Designing an antibody Fv against a DUF2188 domain protein

This site asks a binder to cover exposed tryptophans on the target's strands while also accommodating nearby aspartates and arginines, so greasy and charged surfaces must be matched side by side. The target is a DUF2188 domain-containing protein from Streptosporangiaceae. Every structure and every verdict on binding here comes from computation rather than experiment.

Target sequence: MSFDRHLADIAREFPQWTIWRSDAGRWWATRHHPLSDTQRDAGCAMTIDADDPAALREQLRDQEGRNDGHEGGAGESEGCTGPDSP

Starting Fv: VH: EVQLVESGGGLVQPGGSLRLSCVASGLTVSNYEMSWVRQAPGKGLEWVSAINAGSGSTYYSDSVKGRFTISRDSSMNTLYLQMDSLRVEDTAVYFCARIEVGYNPPSPTIHMYLDYWGQGTLVTVSS VL: QSVVTQPPSVSAAPGQKVTISCSGGSFFVGLFGVSWYQQLPGTAPKLLIYDNNKRASGIPDRFSGSKSGTSATLDITGLQTGDEADYYCGTIKDSPLYGVFGGGTKLTVL

Numbering is sequential along each chain. Binder residues are marked VH or VL, and unmarked residues belong to the target.

The first design combines VH Asn31Ser, VH Met112Phe and VL Tyr98Pro. VH Asn31, in CDR-H1, hydrogen bonds to Arg40 and Asp41, while the other two have no steady contact. Predicted binding is improved, and this becomes the working design. The serine keeps both partners, the phenylalanine in CDR-H3 packs against Trp20 and Thr47, and the proline stays clear of the target. VH Glu33 and VH Glu100 also gain salt bridges to Arg40. The added aromatic packing plausibly helps, though the three changes share the credit.

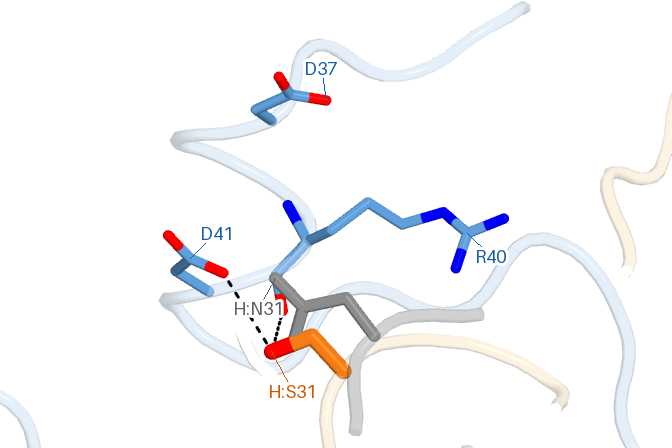
VH Asn31Ser near Asp37, Arg40 and Asp41, with the old side chain gray, the new one orange and target residues blue. Only one of the repeated predictions is pictured each time, with dashes for its possible hydrogen bonds; some don't hold up in repeat predictions, and the text doesn't count them.

Next come VH Ser57His, VH Ile110Lys and VL Pro96Ile. The serine in CDR-H2 hydrogen bonds to Asp49, the isoleucine in CDR-H3 covers Thr18, Trp20 and Thr30, and the proline in CDR-L3 rests on Trp28. The result is a large predicted loss. The new isoleucine still meets Trp28, but the histidine trades Asp49 for packing on Arg26, and the lysine reaches only Trp20. Weaker coverage of both Asp49 and the uncharged patch probably contributes.

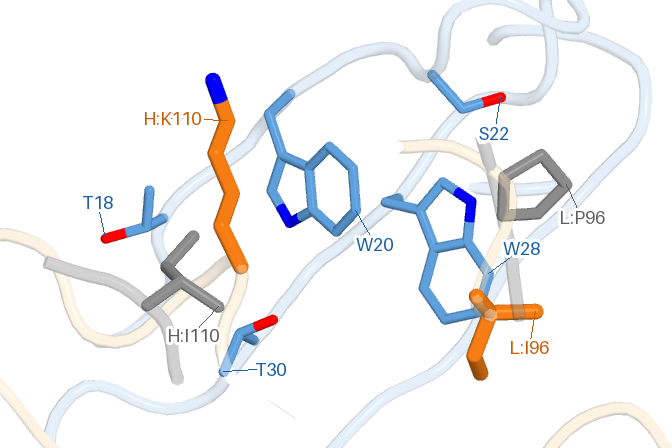
VH Ile110Lys and VL Pro96Ile with Thr18, Trp20, Ser22, Trp28 and Thr30.

Another design pairs VH Tyr59Met with VH Ile110Arg. Besides that isoleucine, it replaces a tyrosine that hydrogen bonds to Arg26 and Asp49 and packs on Arg26 and Trp28. Predicted binding is sharply reduced. The complex cannot be modelled reliably, so any reason is conjecture, but methionine lacks both ring and hydroxyl, and arginine brings charge to an uncharged patch.

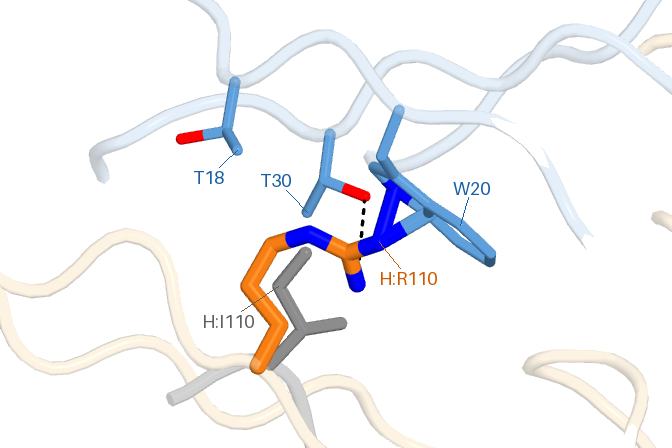
VH Ile110Arg beside Thr18, Trp20 and Thr30.

In CDR-H2, VH Asn52Ile and VH Gly54Ser replace an asparagine bonded to Asp49 and a glycine that grazes Ala45, Thr47 and Ile48. The pair is predicted to stabilize the complex and is carried into the working design. The isoleucine packs on Trp28, while the serine only brushes the surface, now including Gln59. Trading one hydrogen bond for hydrophobic contact may pay because Asp49 has other partners.

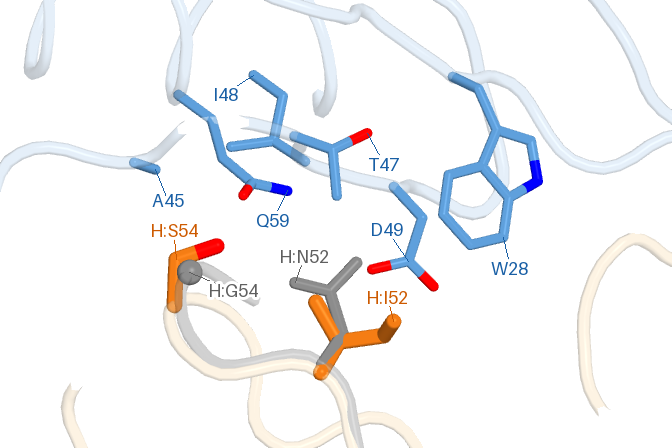
VH Asn52Ile and VH Gly54Ser with Trp28, Ala45, Thr47, Ile48, Asp49 and Gln59.

The following design carries VH Ser31His, VH Tyr59Glu and VL Asp94Arg. The serine contacts Arg40 and Asp41, the tyrosine spans Arg26, Trp28 and Asp49, and the aspartate makes a backbone hydrogen bond with Asp23 despite their like charges. The predicted effect is negative. Histidine and arginine keep the old partners, but glutamate hardly reaches Trp28, and VH Ser57 lets go of Asp49. Losing the tyrosine likely outweighs any relief of charge repulsion.

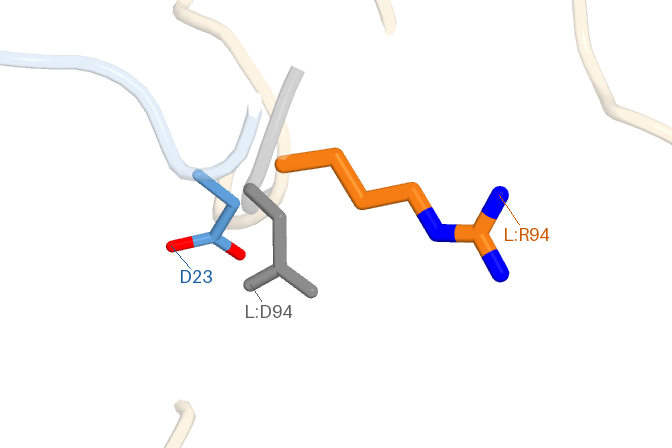
VL Asp94Arg next to Asp23.

VH Ile52Arg and VH Ser54Gly alter the isoleucine on Trp28 and the lightly touching serine. Together they are predicted to destabilize the complex strongly. The glycine has no steady contact. The arginine packs on Trp28 and Thr47 and forms a salt bridge with Asp49, but VH Ser55 and VH Ser57 both lose their bonds to that aspartate. The long side chain may be displacing a better arrangement.

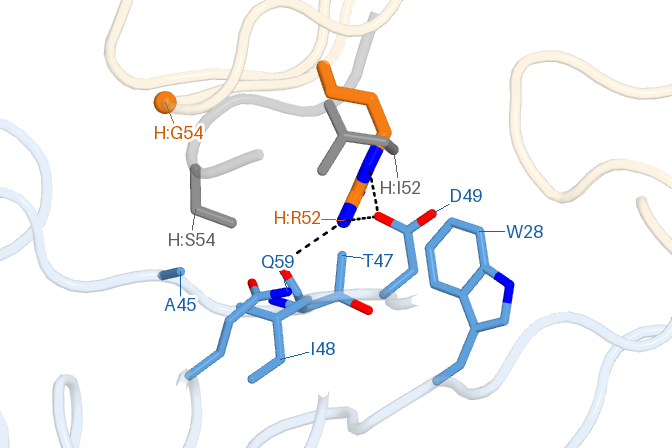
VH Ile52Arg and VH Ser54Gly with Trp28, Ala45, Thr47, Ile48, Asp49 and Gln59.

VH Ser54Gly is then combined with VH Phe112Glu, replacing a ring that now lies against Trp20, Trp28 and Thr47. This gives a predicted loss. Neither new residue holds a contact, and VH Glu33 and VH Val101 slip off Thr47. A carboxylate is presumably a poor substitute for a ring between tryptophans.

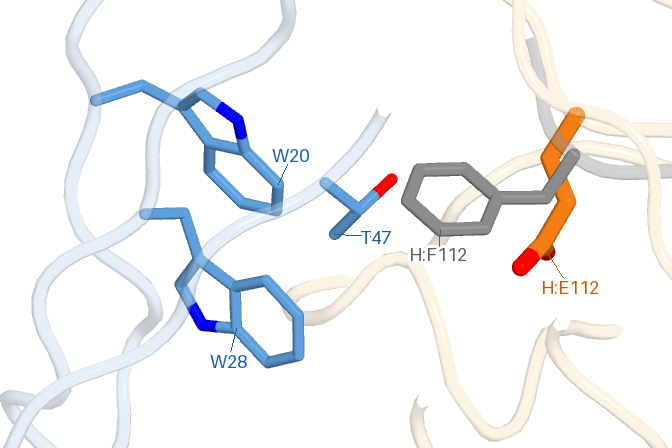
VH Phe112Glu with Trp20, Trp28 and Thr47.

VH Ser31Asn and VH Ile52Asn restore two starting residues, in place of the serine at Arg40 and Asp41 and the isoleucine on Trp28. Predicted binding is reduced. VH Asn31 keeps its partners, although VH Thr28 loses a bond to Asp41, and VH Asn52 leaves Trp28 for Asp49. Since VH Ser54 is still present, at least one of the reverted positions matters.

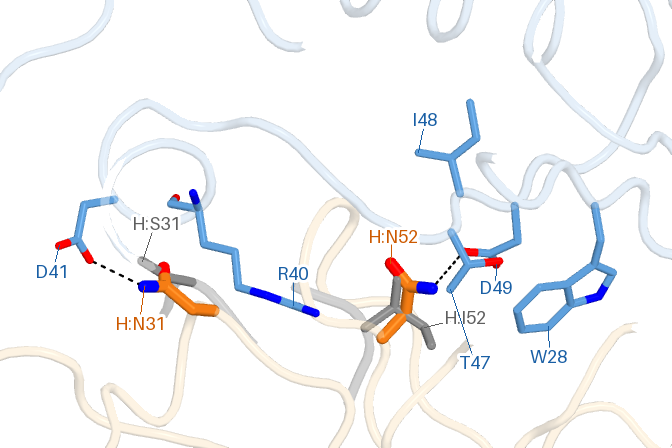
VH Ser31Asn and VH Ile52Asn with Trp28, Arg40, Asp41, Thr47, Ile48 and Asp49.

With VH Ile110Asp and VL Asp94Tyr, the changes fall on the isoleucine over Thr18, Trp20 and Thr30 and the aspartate beside Asp23. The predicted effect is strongly negative. The tyrosine keeps the backbone bond, whereas the new aspartate contacts only Thr30, and VH Phe112 loses Trp20. A hydrogen bond to Thr30 apparently cannot replace the hydrophobic cover.

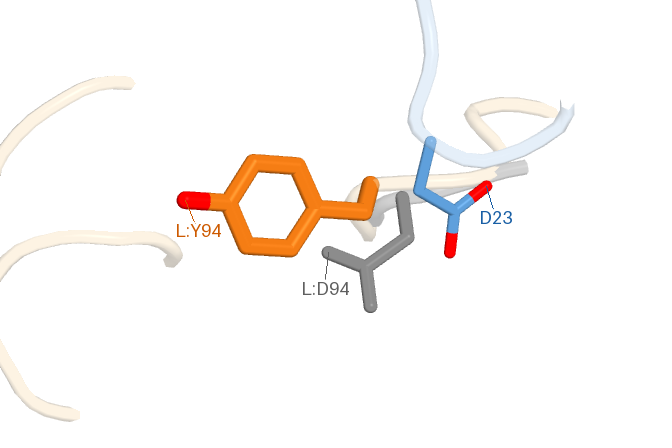
VL Asp94Tyr next to Asp23.

VH Glu33Gly and VH Tyr103Gln replace a glutamate that pairs with Arg40 and packs on Thr47, and a tyrosine lying against Thr18 and His32. A large predicted loss follows, with no trustworthy model of the complex. Removing the salt bridge, the ring or both could be responsible.

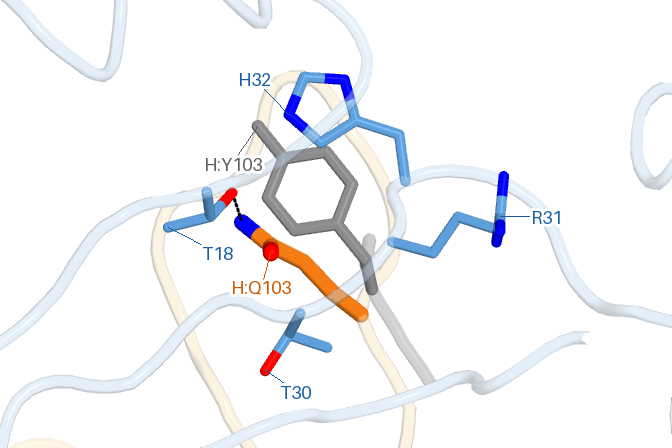
VH Tyr103Gln with Thr18, Thr30, Arg31 and His32.

The next design has VH Ser31Thr, VH Ile52Glu and VL Asp94Ile, at positions facing the Arg40 helix, Trp28 and Asp23, respectively. Predicted binding is greatly reduced, and the placement of the Fv is uncertain. A glutamate beside Trp28 and near Asp49 is a chemical suspect, but there are no dependable contacts to confirm it.

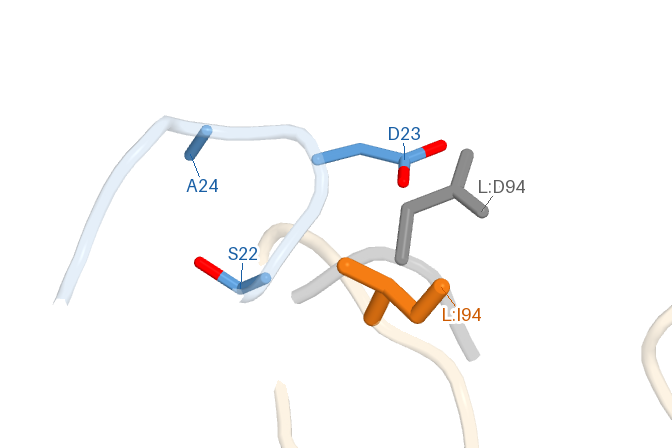
VL Asp94Ile, laid onto the earlier design's pose, with Ser22, Asp23 and Ala24.

VH Ser55Asp and VH Ile110Pro change a hydrogen-bond partner of Asp49 and the isoleucine across Thr18, Trp20 and Thr30. They are predicted to destabilize the complex severely. The aspartate sits close to Asp49, VH Ser57 loses its bond there, and the proline no longer reaches Thr18. Charge repulsion is a likely contributor.

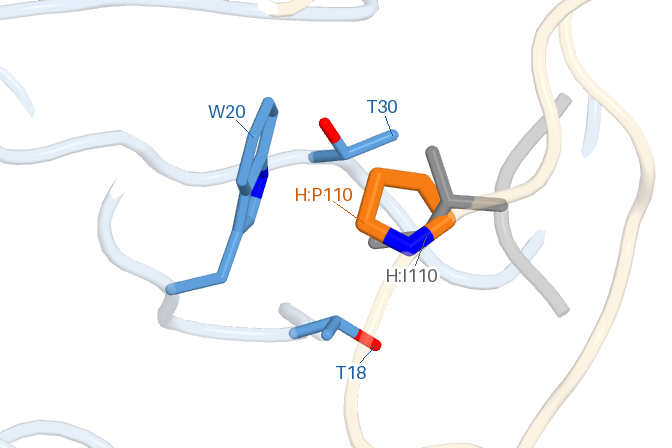
VH Ile110Pro with Thr18, Trp20 and Thr30.

VH Ile52Trp, VH Tyr103Leu and VL Pro96Trp replace residues that pack on Trp28, on Thr18 and His32, and on both tryptophans, respectively. The outcome is a large predicted loss. All three still pack, with VH Trp52 on Trp28 and Thr47, VH Leu103 on Thr30 and His32, and VL Trp96 on Trp20 and Ser22. However, VH Tyr59 loses Arg26, suggesting that the extra bulk disturbs the fit.

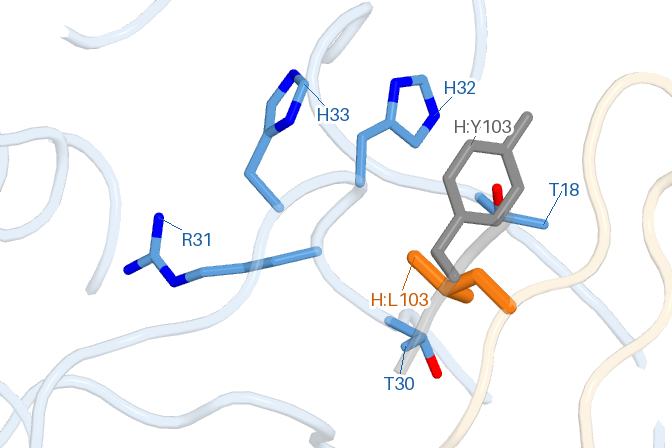
VH Tyr103Leu with Thr18, Thr30, Arg31, His32 and His33.

VH Gly102Pro and VL Phe32Thr change a CDR-H3 glycine that skims Thr30 and Met46 and a CDR-L1 ring on Trp20. Here the predicted effect is strongly negative. Neither replacement keeps a contact, and CDR-H3 packing shifts, with VH Val101 leaving Thr47 and VH Ile110 leaving Thr30. Proline may distort the loop, while threonine seems too short to reach Trp20.

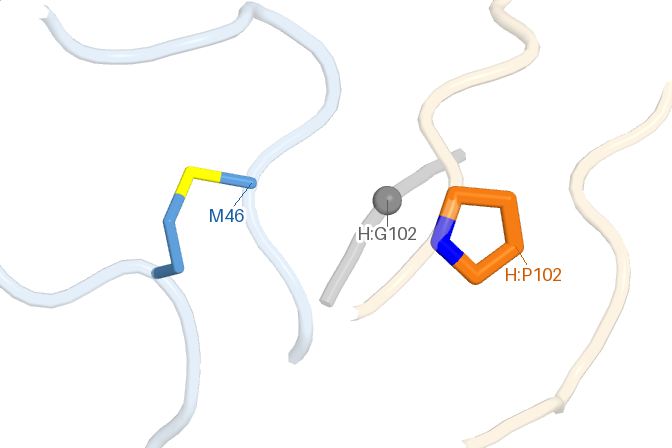
VH Gly102Pro near Met46.

VH Tyr32Leu, VH Val101Ile and VL Asp94Leu replace a tyrosine that bonds to Asp37 and packs on Arg40, a valine on Met46 and Thr47, and the aspartate at Asp23. Predicted binding is much reduced. No convincing arrangement emerges, so the cause stays open, although leucine cannot supply the tyrosine's hydroxyl bond.

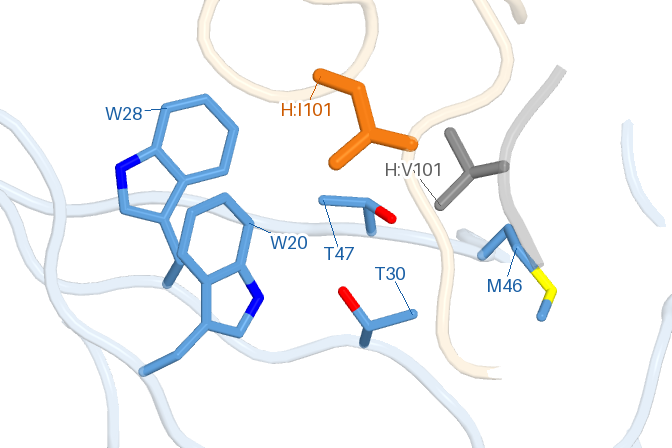
VH Val101Ile with Trp20, Trp28, Thr30, Met46 and Thr47.

The best design overall carries VH Asn31Ser, VH Asn52Ile, VH Gly54Ser, VH Met112Phe and VL Tyr98Pro. It shows a large predicted gain over the start, with a confidently modelled interface.

Final Fv: VH: EVQLVESGGGLVQPGGSLRLSCVASGLTVSSYEMSWVRQAPGKGLEWVSAIIASSGSTYYSDSVKGRFTISRDSSMNTLYLQMDSLRVEDTAVYFCARIEVGYNPPSPTIHFYLDYWGQGTLVTVSS VL: QSVVTQPPSVSAAPGQKVTISCSGGSFFVGLFGVSWYQQLPGTAPKLLIYDNNKRASGIPDRFSGSKSGTSATLDITGLQTGDEADYYCGTIKDSPLPGVFGGGTKLTVL

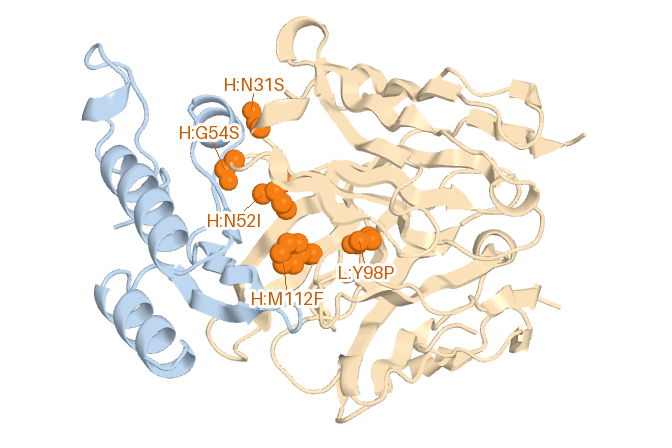
The final complex, with the target pale blue, the binder pale orange and side chains that differ from the start as orange spheres.

Because changes always come in groups, preferences at single positions remain inferences. The predictions favor a well-fitted hydrophobic cover for Trp20, Trp28 and their neighbors: branched aliphatics at VH 52, 101 and 110, aromatics at VH 103, VH 112 and VL 32, and a compact proline at VL 96. Around Asp49 they favor neutral hydroxyls from VH Ser55, VH Ser57 and VH Tyr59, whose ring also covers Arg26 and Trp28. The helix bearing Asp37, Arg40 and Asp41 is matched by VH Thr28, VH Ser31 and VH Tyr32, with VH Glu33 and VH Glu100 pairing with Arg40. VL 94 holds Asp23 through its backbone, and no design that removes its charge brings a predicted gain. The predictions argue against charge at VH 52, 110 or 112, an acid facing Asp49, oversized side chains at Trp28, and new prolines in CDR-H3.